Biochemist: A lone tryptophan sits in a strand at the binding site of this target, a tail protein from Alphaproteobacteria. The binder is a nanobody, and both chains are numbered sequentially, without an antibody scheme.

The target is: MITPGRLDLTVQRWSPFDYTIQLPVGIDFTGATAAMQARLYRDAPGEPILSLVNASSAGQGLSFTTETTDDIATSFLRIRINETTAEAILLNAGKAGADVVLAYDIHITGGGFAKTRWYEGALIVRAGATQ

The starting binder is: QVQLQESGGGLVQPGGSLRLSCAASGRTPSNPQTSWFRQAPGKEREFVAVASGEAGLLFYADSVQGRFTVSRDDAKNTVYLQMNSLKPEDTAVYYCAISWLTVSTKARIYWGQGTQVTVSS

Computed backbone of the complex, before any changes:
């Protein structure tokens, strides 16, 4: 059983987001699929406010790389959000200038596991001045 | 320049308990990942458990789930493996490993020398 990692992420509006998670040593996530969604609250109905899936390039989404050191695989999960996507996240309650705090999690299928929640937390979208 | 010292292994009867320690010395980052592996005679090294320092992720191999628990004492720079309800199948050399992200696609891994756990009547 996996206890999901708690990881709060901060996205600065008006700039791109790029964050890398080191996945557990000894599990090879090569070829894994992943999905990350952010919503106003956990289990909120309807369409997610942010939805990321695998990306195979330097584009927006989730990507895996794996290295082998001492015959042990270590995989990395890169999370990328384009600045235009961050800019499009609406401020709830019409409160201009306020940060938006979303609930998110990350599901990964791979590494010998069925779809499982590996990470969860707050996705904090911070307002900015320079656009 | 990081060294790991495992301790707490020994001989125990089936159903018994042991607590392994993995103490790190030298310069470590603030949020290393600590893992436990084991190797039984004639078998491949296998993953036992991991505790992620950054996010608090905990994961256990199916064979030890519900019997083993990882915990940390950050003040002592030490990670523990509490092993309960031990079985003869748990007999192995137990290794700890510490790892952290050096660049976005590279990690550094340091290994301890191992501690023997023997479960027999």
């Amino acid at each position: 059983m996996i206890t999901p990692g708690r990881l709060d992420l901060t996205v600065q509006r008006w700039s791109p987001f790029d964050y890398t998670i080191q996945l557990p040593v000894g599990i090879d996530f090569t070829g894994a699929t992943a999905a990350m969604q952010a919503r106003l609250y956990r289990d909120a109905p309807g369409e997610p406010i942010l939805s990321l899936v695998n990306a195979s390039s330097a584009g927006q989404g989730l990507s895996f790389t794996t290295e082998t050191t001492d015959d042990i695989a270590t995989s990395f999960l890169r999370i990328r959000i384009n600045e235009t996507t961050a800019e499009a996240i609406l401020l709830n309650a019409g409160k201009a200038g306020a940060d938006v705090v979303l609930a998110y999690d990350i599901h990964i299928t791979g590494g010998g596991f069925a779809k499982t929640r590996w990470y969860e937390g707050a996705l904090i979208v911070r307002a900015g001045a320079t656009q | 320049q990081v060294q790991l010292q495992e301790s707490g292994g020994g001989l125990v009867q089936p159903g018994g308990s042991l607590r392994l320690s993995c103490a790190a010395s030298g310069r470590t980052p603030s949020n290393p990942q600590t893992s436990w592996f084991r190797q039984a005679p004639g078998k491949e090294r296998e993953f036992v458990a991991v505790a992620s320092g950054e996010a608090g992720l905990l994961f256990y191999a199916d064979s030890v789930q519900g019997r083993f628990t990882v915990s940390r004492d950050d003040a002592k720079n030490t990670v523990y493996l509490q092993m309960n309800s031990l079985k003869p199948e748990d007999t192995a050399v137990y290794y700890c490993a510490i790892s952290w992200l050096t660049v976005s696609t590279k990690a550094r891994i340091y290994w301890g020398q191992g501690t023997q756990v023997t479960v027999s009547s």

Structural biologist: Every structure and effect on binding here is computed, not measured. Each mutant is built on and compared with the best design so far, the reference.

Biochemist: Does changing Glu54 to Phe and Ser99 to Thr improve binding?

Structural biologist: No, predicted binding is far worse. In the reference, CDR2's Glu54 skims target Arg6, Leu7 and Tyr19, while CDR3's Ser99 hydrogen-bonds to target Gln22. The mutant has no reliable placement, leaving the cause open.

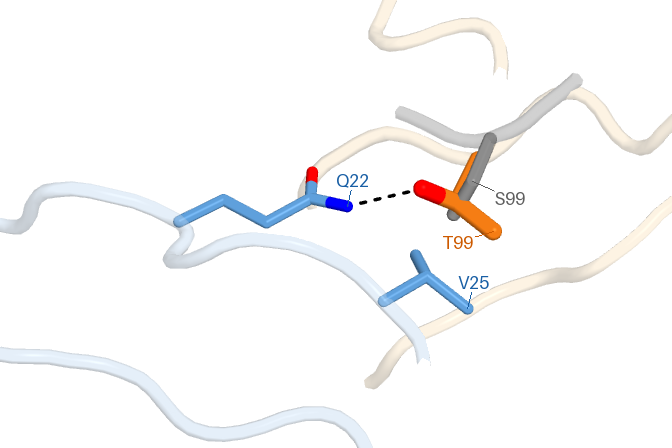
Ser99 to Thr beside target Gln22 and Val25, with the old side chain gray, the new one orange and target residues blue. Here and below, any dashes link polar atoms that lie close in one sampled model; some don't hold up in repeat predictions, and the text doesn't count them.

Biochemist: Describe how the mutant with Ala55 to Ser and Leu57 to Val binds.

Structural biologist: Much more weakly than the reference, by prediction, with no dependable pose. Both are in CDR2. Ala55 rests against target Gly5 and Tyr119 and bonds backbone to backbone with Arg6; Leu57 meets target Trp118 and Tyr119. Added polarity or shorter reach could spoil this hydrophobic fit.

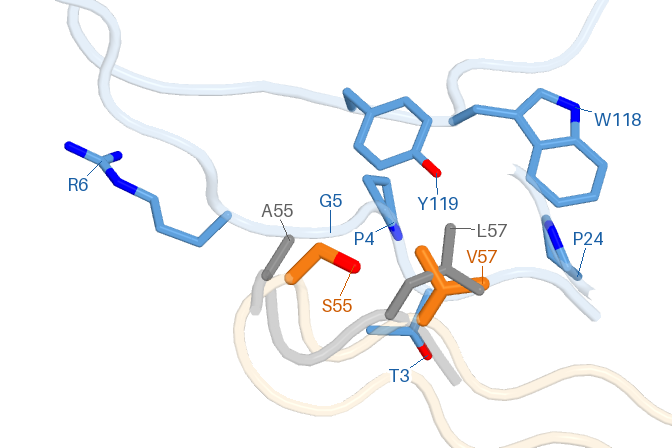
Ala55 to Ser and Leu57 to Val near target Gly5, Arg6, Trp118 and Tyr119.

Biochemist: How does binding shift, if at all, with Ser99 to Thr and Thr105 to Ile?

Structural biologist: It shifts downward in the prediction. Thr99 keeps the bond to target Gln22 and adds Val25, and CDR3's Ile105 leans on target Phe76. But binder Ala107 loses Phe76, and binder Leu57 trades target Tyr119 for Pro4, Gly5 and Pro24. The added bulk may displace existing packing.

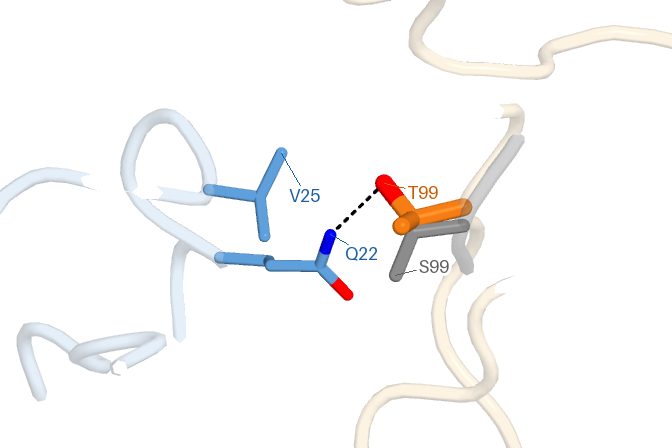
Ser99 to Thr next to target Gln22 and Val25.

Biochemist: Is Phe59 to Tyr with Ile109 to Phe harmful or helpful?

Structural biologist: Very harmful, the prediction suggests, and no credible complex emerges. CDR2's Phe59 ordinarily nestles among target Ile2, Ile27 and Phe113, and CDR3's Ile109 touches target Thr69. Either enlargement could be responsible.

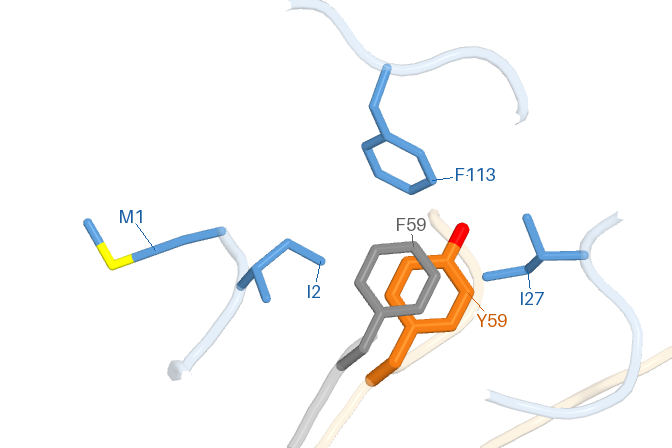
Phe59 to Tyr among target Ile2, Ile27 and Phe113.

Biochemist: Say we put in Leu57 to Tyr and Lys106 to Tyr. Gain, loss or no real change?

Structural biologist: A large predicted loss, with the binder's position uncertain. Leu57's spot against target Trp118 and Tyr119 may not suit a ring. Alternatively, CDR3's Lys106, which brushes target Glu67 and Phe76, may supply a useful positive charge.

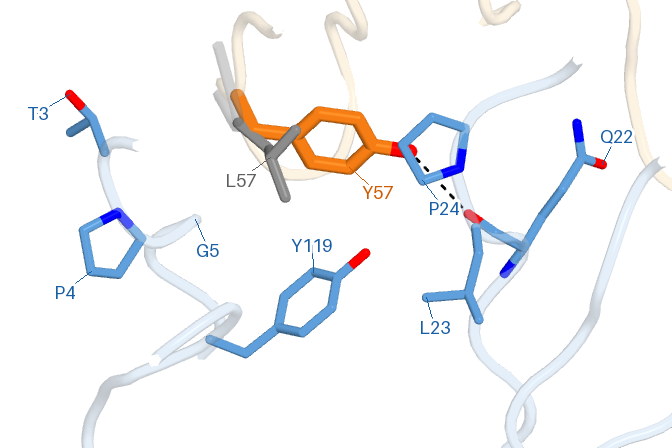
Leu57 to Tyr near target Pro4, Gly5, Pro24 and Tyr119.

Biochemist: Does Ile109 to Trp alone improve binding?

Structural biologist: No, computed binding drops sharply, and no trustworthy pose remains. Since both mutants with a ring here fare badly, I infer that the space by target Thr69 suits a smaller, aliphatic side chain.

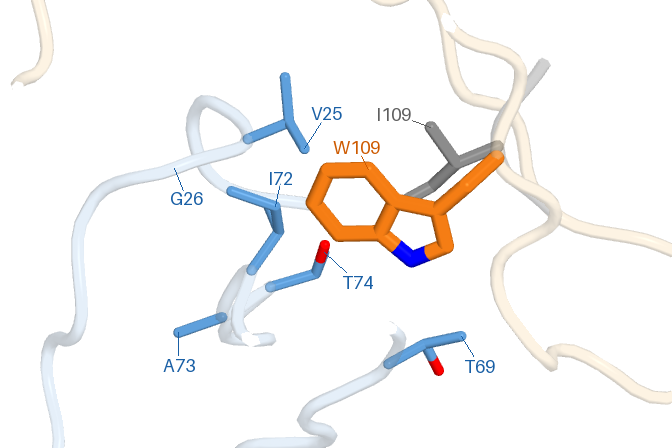
Ile109 to Trp near target Thr69, Ile72 and Thr74.

Biochemist: How does the mutant with Glu54 to Leu and Thr105 to Asp compare?

Structural biologist: It is expected to bind more weakly. Leu54 only grazes target Arg6, Asp105 only grazes target Glu67, and binder Ala107 gains target Thr74. Removing an acid near Arg6 or adding one near Glu67 could each be unfavorable.

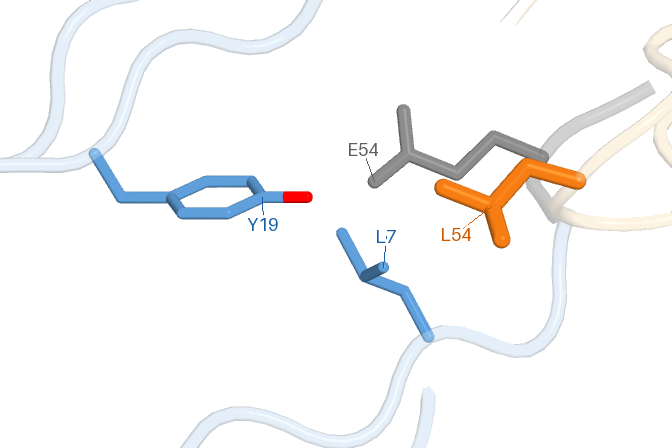
Glu54 to Leu beside target Leu7 and Tyr19.

Biochemist: Which way does binding move with Leu58 to Arg?

Structural biologist: Downward, as modelled. This CDR2 position keeps its backbone bond to target Thr3 but loses its packing there. Binder Gln33, Ala55 and Leu57 also let go of target Val25's backbone, Gly5 and Trp118, respectively, despite new contacts elsewhere. Leucine's nonpolar contact probably helps seat the loop.

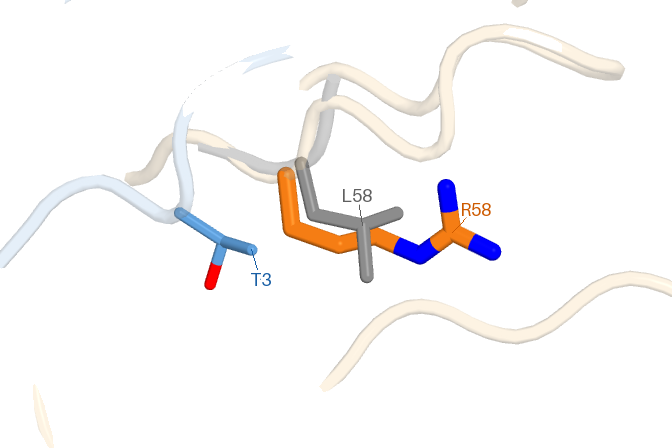
Leu58 to Arg beside target Thr3.

Biochemist: Are Leu58 to Val, Phe59 to Ser and Ala107 to Asn together harmful or helpful?

Structural biologist: Severely harmful, by prediction, with no settled arrangement. The first two trim side chains covering target Thr3, Ile2, Ile27 and Phe113. The third enlarges a CDR3 residue that lies against target Phe76 and bonds through its backbone to Glu67. Their effects can't be separated.

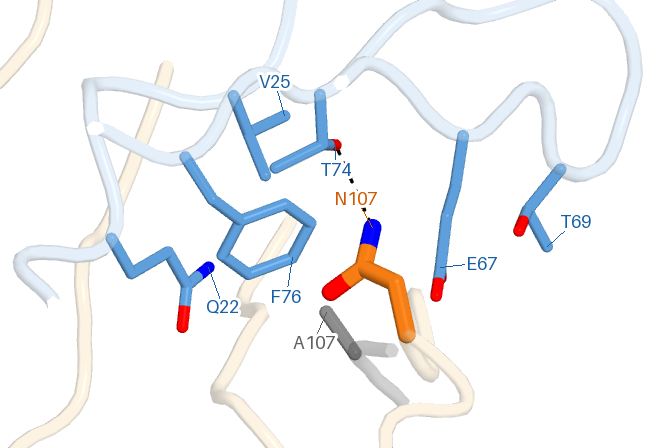
Ala107 to Asn near target Glu67, Thr74 and Phe76.

Biochemist: Suppose we make Leu57 to Val, Trp100 to Asn and Ser104 to Leu. Gain, loss or neither?

Structural biologist: A heavy computed loss, without a convincing pose. In the reference's CDR3, Trp100 just brushes target Gln22, and Ser104 target Thr20 and Phe76. Val57 recurs in a poor mutant, which casts suspicion on it, though it never appears alone.

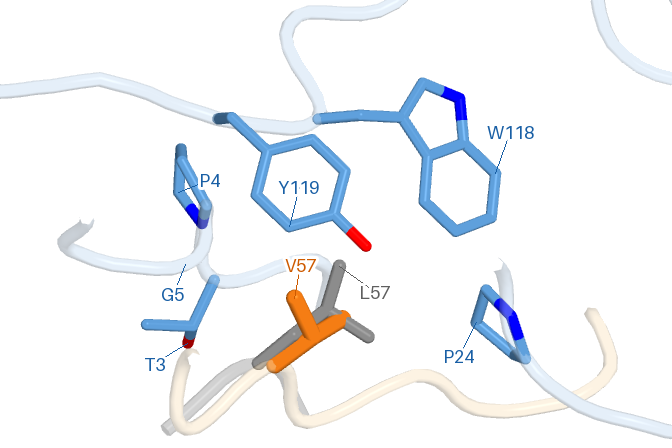
Leu57 to Val near target Pro24, Trp118 and Tyr119.

Biochemist: Do Gln33 to Trp and Ser35 to Ile improve binding?

Structural biologist: No, predicted binding is much worse, and the placement is unresolved. In CDR1, Gln33 hydrogen-bonds to the backbone of target Leu23 and Val25 and touches Pro24, while Ser35 skims Val25. Tryptophan is unlikely to reproduce the amide's bonds, and either residue could crowd that loop.

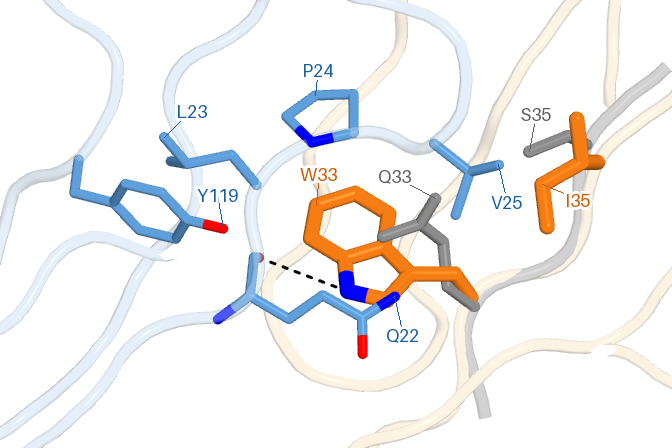
Gln33 to Trp and Ser35 to Ile by target Leu23, Pro24 and Val25.

Biochemist: Describe how Thr105 to Val binds.

Structural biologist: About as the reference does, in the prediction. Threonine's faint contacts with target Thr65, Glu67 and Phe76 fade, while binder Leu101, Lys106 and Ala107 pick up target Thr20, Glu67 and Thr74, respectively. The hydroxyl seems dispensable.

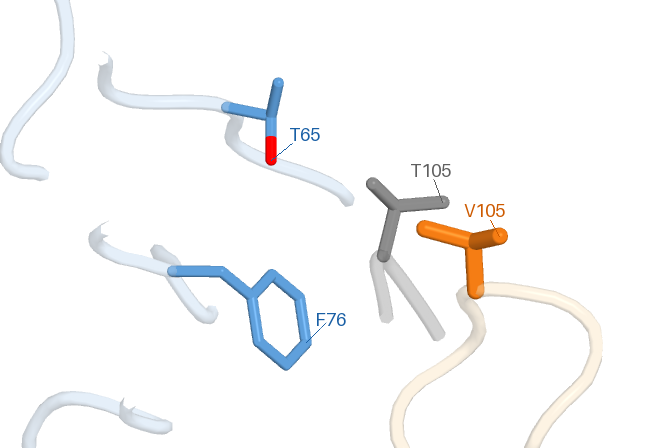
Thr105 to Val near target Thr65 and Phe76.

Biochemist: Does binding shift with Phe59 to Tyr and Leu101 to Gln?

Structural biologist: Predicted binding shifts upward, making this the new reference. Tyr59 keeps phenylalanine's partners. CDR3's Gln101 retains target Phe76 and adds a hydrogen bond from its backbone to target Gln22, though binder Phe37 loses target Gly26. The bond may explain the gain, but neither mutation is isolated. Tyr59 being tolerated points to Phe109 as the earlier problem.

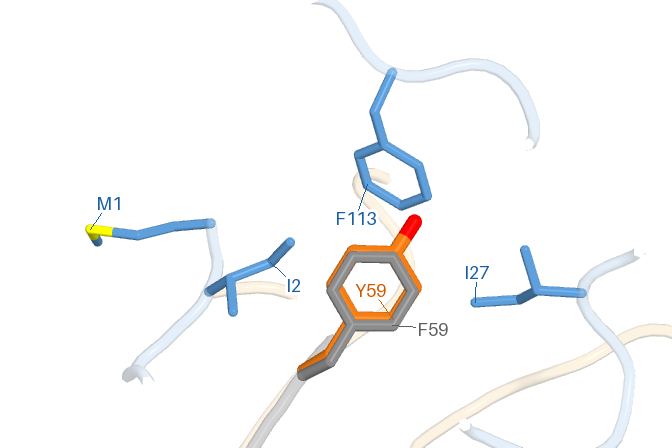
Phe59 to Tyr against target Ile2, Ile27 and Phe113.

Biochemist: Are Ser104 to Arg, Thr105 to Gly and Lys106 to Arg harmful or helpful?

Structural biologist: Helpful, the prediction says, so all are carried forward. Arg104 forms a salt bridge with target Asp18, bonds to its backbone and lies along Thr20, despite target Arg78's positive charge nearby. Arg106 bridges to target Glu67, which lysine only brushed. Gly105 gives up packing against target Thr65. Binder Gln101 gains a bond to target Thr20's backbone, while binder Ile109 and Trp111 lose target Thr69 and Asp70. Charge pairing plausibly drives the gain, perhaps aided by glycine's flexibility.

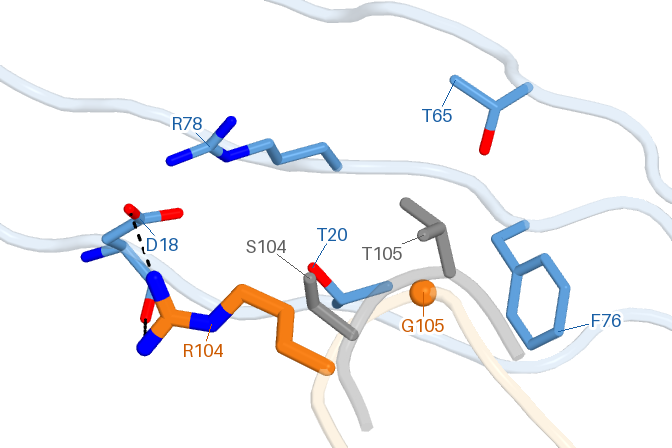
Ser104 to Arg and Thr105 to Gly near target Asp18, Thr20, Thr65 and Arg78.

Biochemist: Say we add Pro32 to Asp and Ser52 to Gln. Gain, loss or no real change?

Structural biologist: A predicted gain, and both join the reference. CDR1's position 32 has no lasting target contact either way. Neither does CDR2's Ser52, but the longer Gln52 hydrogen-bonds to target Tyr119 and the backbone of target Gln22. That makes it the likelier contributor, though Asp32 might act indirectly.

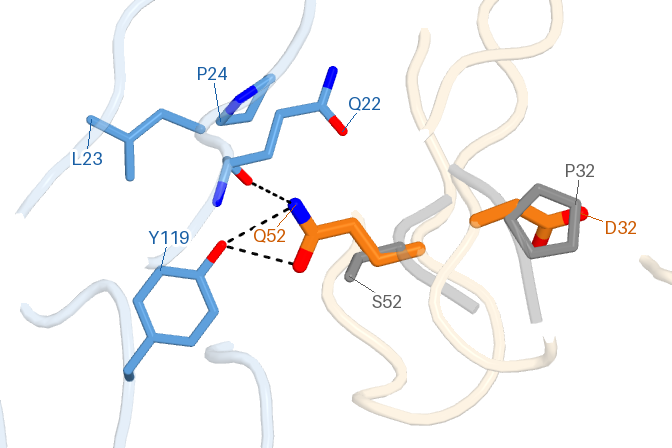
Ser52 to Gln and Pro32 to Asp, with target Gln22, Pro24 and Tyr119.

Biochemist: Does Gly53 to Arg improve binding?

Structural biologist: Yes, computed binding goes up, and the mutation stays. Neither residue at this CDR2 position holds a target contact. Binder Gln33 gains a hydrogen bond to target Gln22, but the contacts don't show how arginine brings that about.

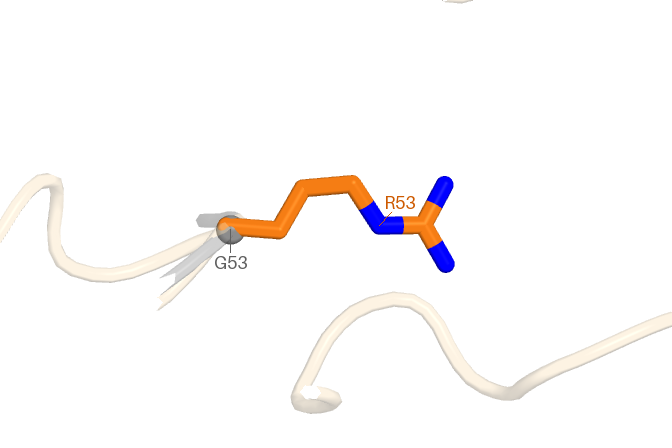
Gly53 to Arg, with no target residue close enough to draw.

Biochemist: Which design comes out best, and what does this target want?

Structural biologist: That last mutant, with a confidently modelled interface and predicted binding far above the start. It carries Pro32 to Asp, Ser52 to Gln, Gly53 to Arg, Phe59 to Tyr, Leu101 to Gln, Ser104 to Arg, Thr105 to Gly and Lys106 to Arg.

Its sequence is: QVQLQESGGGLVQPGGSLRLSCAASGRTPSNDQTSWFRQAPGKEREFVAVAQREAGLLYYADSVQGRFTVSRDDAKNTVYLQMNSLKPEDTAVYYCAISWQTVRGRARIYWGQGTQVTVSS

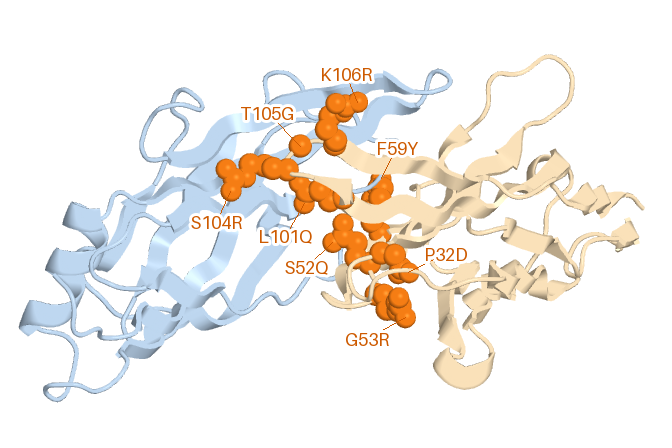
The final complex, target pale blue and binder pale orange, with side chains that differ from the start as orange spheres.

Structural biologist: The predictions favor keeping the binder's nonpolar contacts: Ala55 by target Gly5, Leu57 against Trp118 and Tyr119, Leu58 on Thr3, and an aromatic at 59 among Ile2, Ile27 and Phe113. Binder Ala107 covers target Phe76, while binder Ile109 and framework Phe37 and Trp111 gather around target Ile72.

They also favor hydrogen bonding along target Thr20 to Val25, from glutamines at binder 33, 52 and 101 and serine at 99, plus arginines at binder 104 and 106 facing target Asp18 and Glu67. Binder Arg53 helps for unclear reasons.

They disfavor tryptophan at binder 109 and arginine at 58. With less certainty, since these mutations come in groups, avoid phenylalanine at 109, replacing Leu57, shrinking 59, threonine at 99, bulk at 33 and 35, or an acid at 105.